Interviewer: What is the starting design, and how does it sit? I have a 92-residue minibinder against D-3-phosphoglycerate dehydrogenase, possibly one domain of it, from unclassified Verrucomicrobiota.

Target: MLINGRDVDVAAEGKLLVLENVDQPGMVGTIGTILGKDKVNIADMSLSRLSAGSTAYMVVRVDSEPSETARKEIKGHAAIKMAKFVQL

Binder: SLKSVRAVIELIDIIEEIVDDASKNGKPEEAATIILTLFAAAASQYKKVKKEDKEKAKELKSMLKSLIKKIESKGKDYKDVVEKMREMLKAQ

The predicted pose of the binder on its target:
Amino acid sequence: MLINGRDVDVAAEGKLLVLENVDQPGMVGTIGTILGKDKVNIADMSLSRLSAGSTAYMVVRVDSEPSETARKEIKGHAAIKMAKFVQL
Amino acid sequence: SLKSVRAVIELIDIIEEIVDDASKNGKPEEAATIILTLFAAAASQYKKVKKEDKEKAKELKSMLKSLIKKIESKGKDYKDVVEKMREMLKAQ
């Protein structure tokens, strides 16, 4: 589903990891590394922010549910304000 | 299905958390896209429930309307978001 022609299709189906983080270099890489160690494939990713260095939101569609270890590692990261998993 | 019902409820909770945080930080504009993205997902799951269980769908519609009203009560900065959320819900 498109809203104003924007990339909202990633949230339409599947397994979603919804993240709120402080926007800083390397956040995508950090999430990718944690999920990769947990053997979780990323199918799609959408990043939303208005200004650099403030708040960013990520919706990551994954092929499998991240383990409790991976979820704790994400939530424990200093730049992560919120990390929620949702099954559609 | 129960999966779709659970998904709607969980998406409502996530949206509420995002709105509460954005309101505290005075940055509702940063949250607009993610709110609409997650609400579109919730509306899509609600549509699936509506086809399967009209009584449960009625409960979910009430919860979605309550979410919209809660966001509207946060102030004028959410007016455009609320309008789009209402349009998405009507379209189902």

Designer: Its first two helices lie across the target's strands. Binder Leu11, Ile14, Ile18, Ile34 and Leu38 cover a largely hydrophobic surface formed by target Val18, Tyr57, Met82 and Val86. All structures and outcomes here are computed, with no binder made or tested.

Interviewer: What's the verdict on proline in place of Ile18 and phenylalanine in place of Gln45?

Designer: Much weaker predicted binding. Phenylalanine still meets target Leu88, but the pose shifts and helix 1 loses target Met82. Proline probably distorts that helix, though neither substitution is isolated.

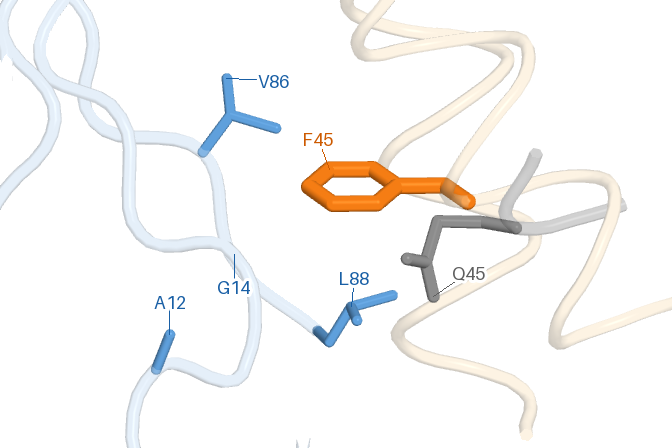
Phenylalanine (orange) in place of Gln45 (gray), with target Ala12, Val86 and Leu88 (blue). Throughout, dashed lines are the polar contacts of just the one model drawn; the text follows the consensus of the predictions, so the two can differ.

Interviewer: Do lysine in place of Glu30 and glutamate in place of binder Lys84 favor binding?

Designer: They're predicted to disfavor it. Glutamate gains a hydrogen bond to target Asn4, but position 30 loses one to target Ser54, and binder Ile14 leaves target Met82.

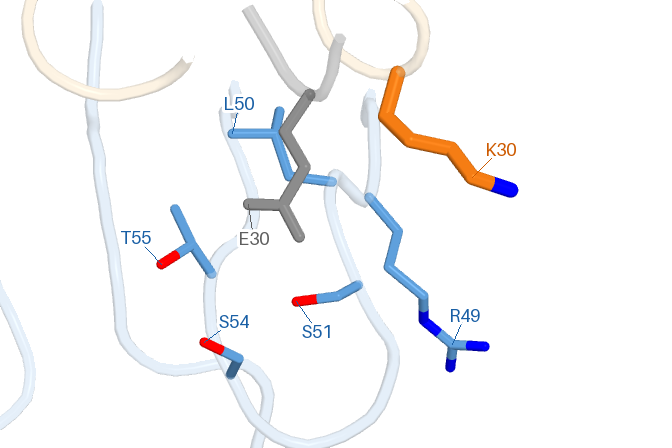
Lysine in place of Glu30, with target Leu50 and Ser54.

Interviewer: Are glutamine in place of Glu30 and tyrosine in place of Ile34 bad news?

Designer: Yes, modelled binding suffers badly. Glutamine loses the bond to target Ser54, while tyrosine adds packing and hydrogen bonds to the target's backbone. The contacts don't explain so large a drop.

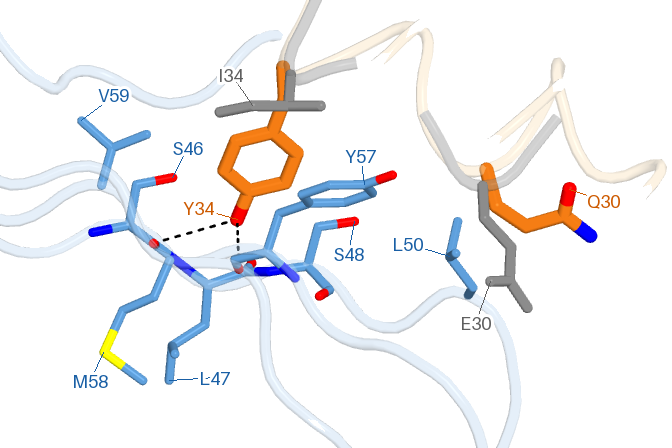
Tyrosine in place of Ile34 and glutamine in place of Glu30, with target Ser48, Leu50 and Tyr57.

Interviewer: Your verdict on leucine in place of both Ile18 and Ile34?

Designer: Weaker predicted binding. Contacts with target Tyr57 and Met82 survive, and position 34 adds target Val18. Isoleucine's shape may simply fit better at one or both sites.

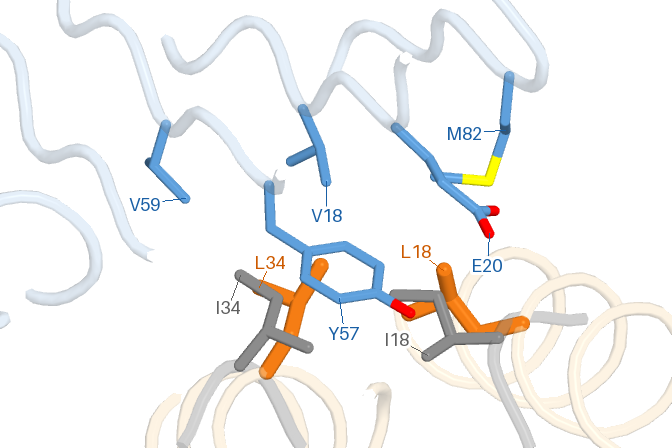
Leucine in place of Ile18 and Ile34, with target Val18, Tyr57 and Met82.

Interviewer: Do methionine in place of Glu17 and glycine in place of binder Lys84 help or hurt?

Designer: Neither, the predictions suggest. Methionine stays against target Met82 and trades a salt bridge with target Lys84 for packing. Binder position 84 only grazes the target either way.

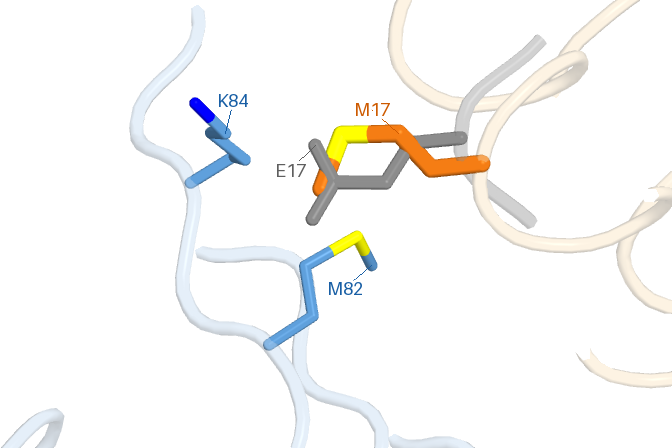
Methionine in place of Glu17, with target Met82 and Lys84.

Interviewer: Are arginine in place of Asn25 and histidine in place of Phe39 bad news?

Designer: No, predicted binding rises, and this variant becomes the parent sequence. Asparagine only brushed target Lys81, whereas the longer arginine forms a salt bridge with target Glu20 and hydrogen bonds to target Thr55 and Tyr57. Position 39 makes no lasting contact, so arginine is the likelier contributor.

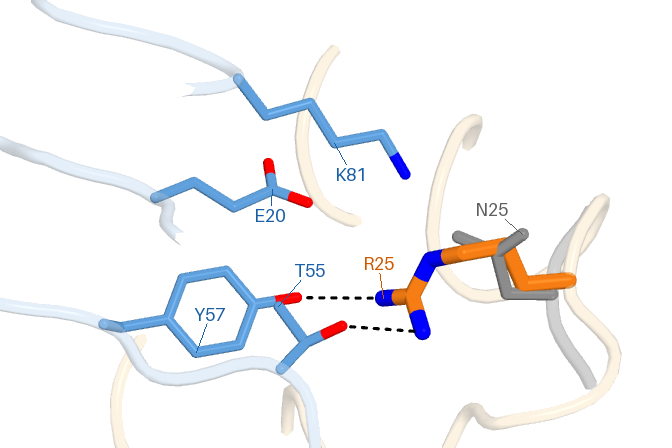
Arginine in place of Asn25, with target Glu20, Thr55, Tyr57 and Lys81.

Interviewer: What's the verdict on leucine in place of Glu10 and aspartate in place of Glu17?

Designer: No real predicted change, so the parent sequence stays. Leucine settles against target Val86, while the shorter aspartate loses target Met82 and Lys84. Either that salt bridge matters little or the new packing offsets it.

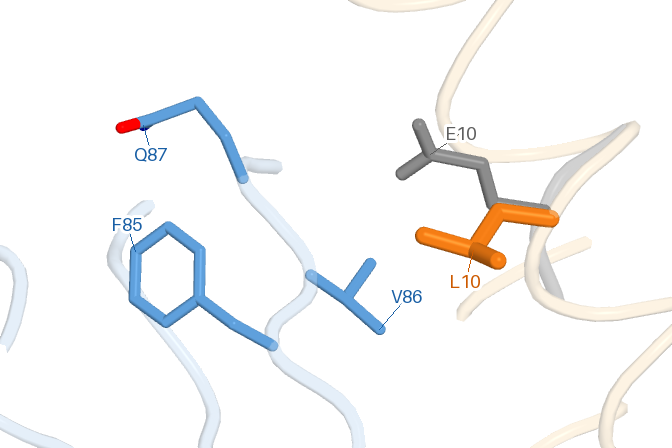
Leucine in place of Glu10, with target Phe85, Val86 and Gln87.

Interviewer: Does asparagine in place of Ile14, again with aspartate in place of Glu17, favor binding?

Designer: It strongly disfavors predicted binding, and no reliable pose emerges. Ile14 lay against target Met82 and Lys84. Since aspartate was tolerated in the previous variant, I suspect the polar asparagine on that greasy patch.

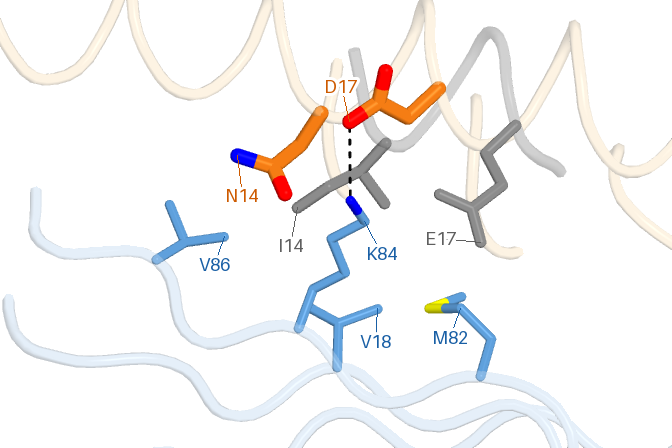
Asparagine in place of Ile14 and aspartate in place of Glu17, with target Met82 and Lys84.

Interviewer: Is there trouble with phenylalanine in place of Ile18 and isoleucine in place of Asp21?

Designer: Yes, computed binding falls sharply. The ring adds target Val18 and Glu20, but position 21 loses its salt bridge to target Lys81. Crowding the charged target Glu20 with two hydrophobic side chains may be costly.

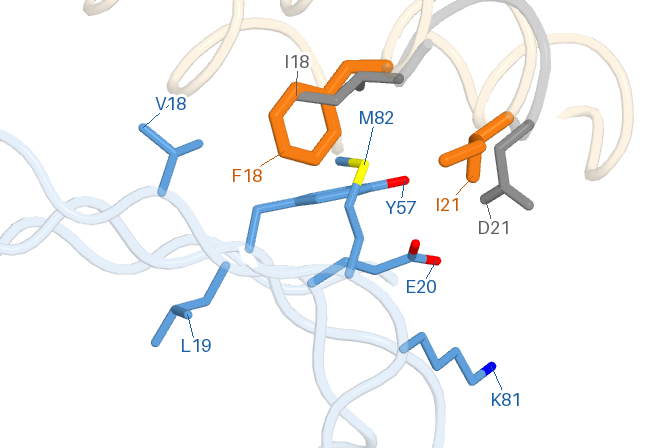
Phenylalanine in place of Ile18 and isoleucine in place of Asp21, with target Val18, Glu20 and Lys81.

Interviewer: Your verdict on threonine in place of Ala31 and tyrosine in place of Leu36?

Designer: Weaker expected binding. Threonine keeps target Tyr57, but tyrosine gives up leucine's hold on target Ile3, and binder Arg25 loses its bond to target Tyr57. Either loss could contribute.

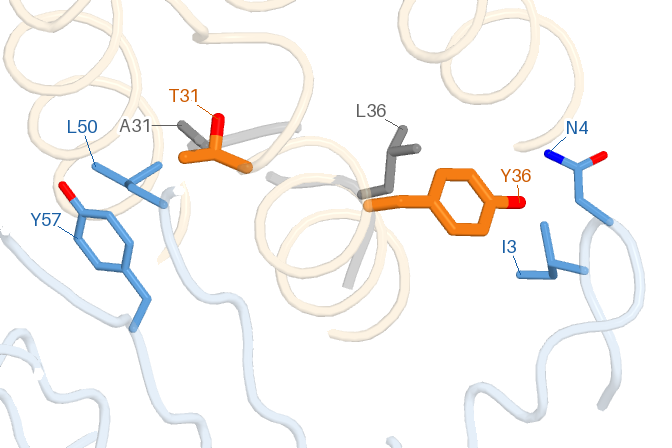
Threonine in place of Ala31 and tyrosine in place of Leu36, with target Ile3 and Tyr57.

Interviewer: Do tyrosine in place of Glu17 and lysine in place of Glu29 favor binding?

Designer: They're predicted to, and both join the parent sequence. Tyrosine gives up the bridge to target Lys84, keeps target Met82, packs against target Tyr57 and hydrogen-bonds to target Glu20. Position 29 lets go of target Leu50. A ring with a polar tip plausibly suits this mixed surface, though its effect isn't isolated.

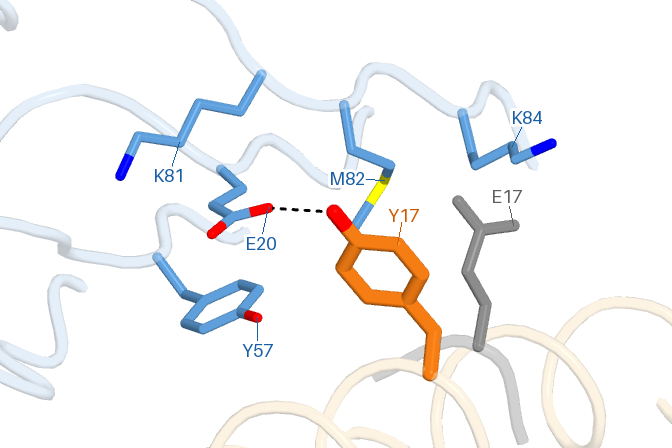
Tyrosine in place of Glu17, with target Glu20, Tyr57 and Met82.

Interviewer: Are isoleucine in place of Leu11 and glycine in place of Lys27 bad news?

Designer: Yes, predicted binding drops steeply. Position 11 still meets target Val86, but glycine nearly loses lysine's contact with target Leu50 and may loosen the binder's loop.

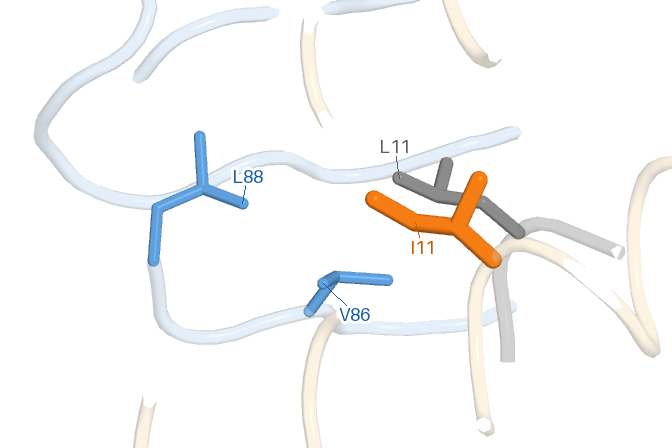
Isoleucine in place of Leu11, with target Val86 and Leu88.

Interviewer: What's the verdict on tyrosine in place of Ile18 and leucine in place of Ala31?

Designer: Much weaker modelled binding. The new tyrosine bonds to the backbone of target Leu19, but binder positions 17, 18 and 21 lose contacts with target Tyr57. Position 31 still only skims target Leu50. The added bulk probably disturbs the fit.

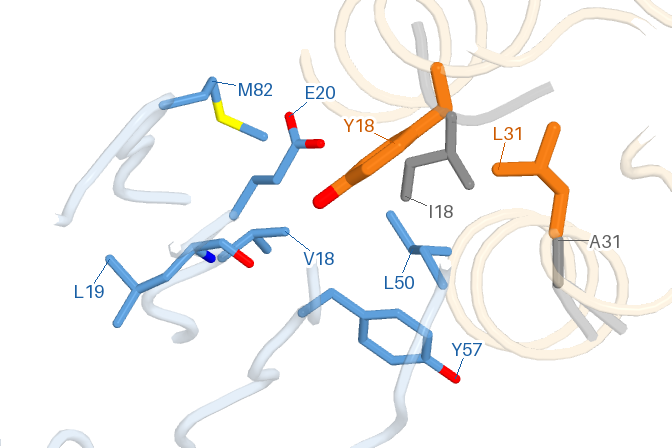
Tyrosine in place of Ile18 and leucine in place of Ala31, with target Leu19, Leu50 and Tyr57.

Interviewer: Do threonine in place of Leu11 and aspartate in place of Ala41 help or hurt?

Designer: They hurt predicted binding greatly, leaving the pose uncertain. The original residues rested on target Val86 and Ala11 respectively, nonpolar neighbors that probably repay little of the cost of burying polar groups.

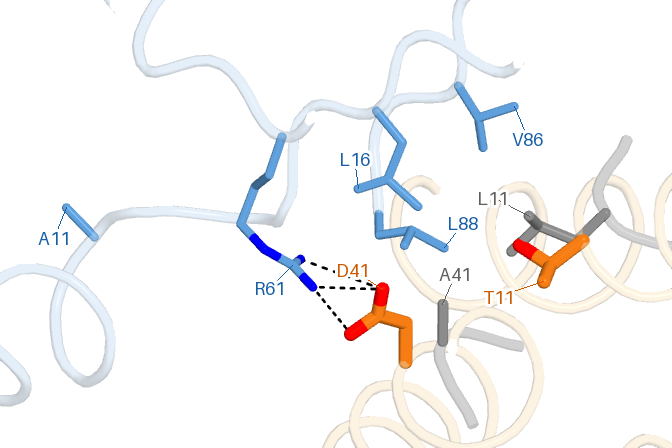
Aspartate in place of Ala41 and threonine in place of Leu11, with target Ala11, Leu16 and Val86.

Interviewer: Any trouble with methionine in place of Glu10 and isoleucine in place of Ala22?

Designer: Yes, expected binding suffers heavily. Methionine gains target Val86 and isoleucine keeps target Leu50, but binder Tyr17 loses target Tyr57, and binder Arg25 loses target Leu50 and Ser54. Leucine was tolerated at position 10, so I suspect bulk at 22.

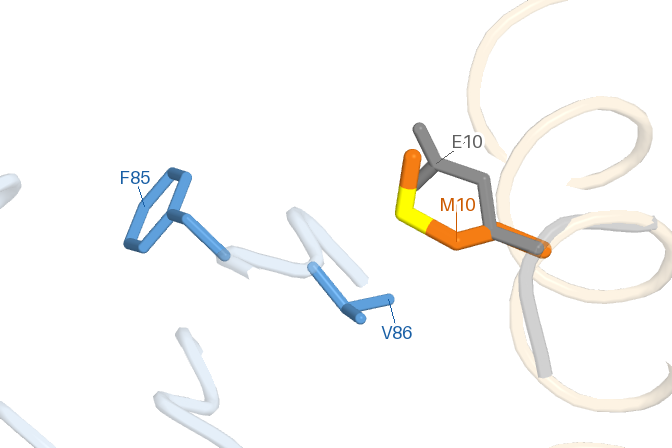
Methionine in place of Glu10, with target Phe85 and Val86.

Interviewer: Your verdict on glycine in place of both Ala22 and Met88?

Designer: Far weaker predicted binding. Their respective contacts with target Leu50 and Ile3 vanish, and binder Tyr17 and Arg25 again lose contacts. Glycine may also destabilize both helices.

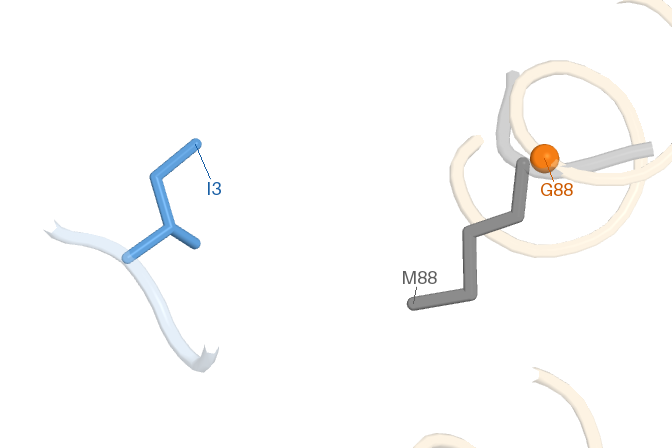
Glycine in place of Met88, with target Ile3.

Interviewer: Do valine in place of Ala7 and glutamate in place of Lys27 favor binding?

Designer: They're predicted to disfavor it strongly. Glutamate adds hydrogen bonds to target Ser51, but valine scarcely reaches target Leu88, where alanine nestled. Binder Ile14, Tyr17 and Ala22 also lose packing, which may outweigh the new bonds.

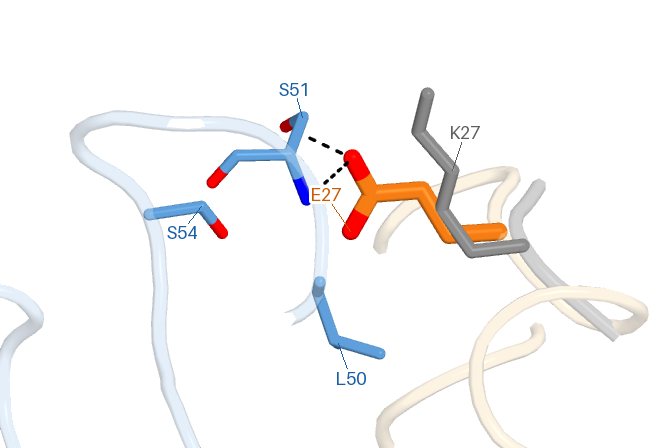
Glutamate in place of Lys27, with target Leu50, Ser51 and Ser54.

Interviewer: Which design comes out best?

Designer: The one with tyrosine in place of Glu17, arginine in place of Asn25, lysine in place of Glu29 and histidine in place of Phe39. Its predicted binding is far better than the starting design's, with a confidently modelled interface.

Sequence: SLKSVRAVIELIDIIEYIVDDASKRGKPKEAATIILTLHAAAASQYKKVKKEDKEKAKELKSMLKSLIKKIESKGKDYKDVVEKMREMLKAQ

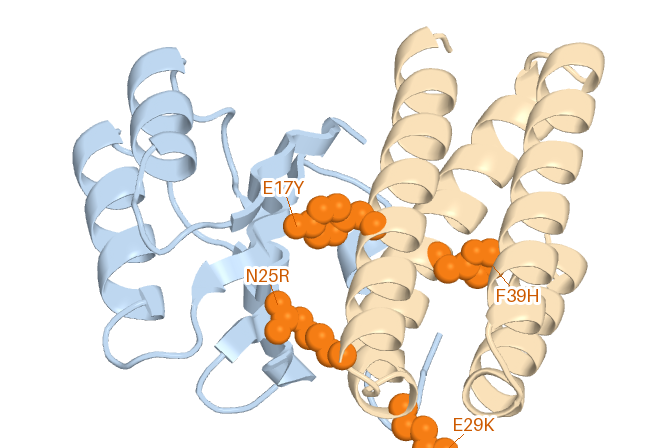
The final complex, with the target pale blue, the binder pale orange and changed side chains as orange spheres.

Interviewer: So what does this target want from a binder?

Designer: The predictions favor aliphatic side chains over its strands, with binder Leu11, Ile14, Ile18, Ile34 and Leu38 covering target Val18, Tyr57, Val59 and Val86. Binder Leu36 and Met88 hold target Ile3, alanine suits binder positions 7, 22 and 41, and binder Lys27 lies against target Leu50.

At the polar edge, they favor tyrosine at 17, reaching target Glu20, and arginine at 25, which ends up against target Leu50 and Thr55 and bonded to target Ser54.

They argue against proline in helix 1, aromatic rings at 18 or 34, polar groups on the hydrophobic face, and glycine where a side chain packs. Extra hydrogen bonds alone don't ensure a predicted gain. Because the substitutions come in pairs, each single-position preference remains an inference.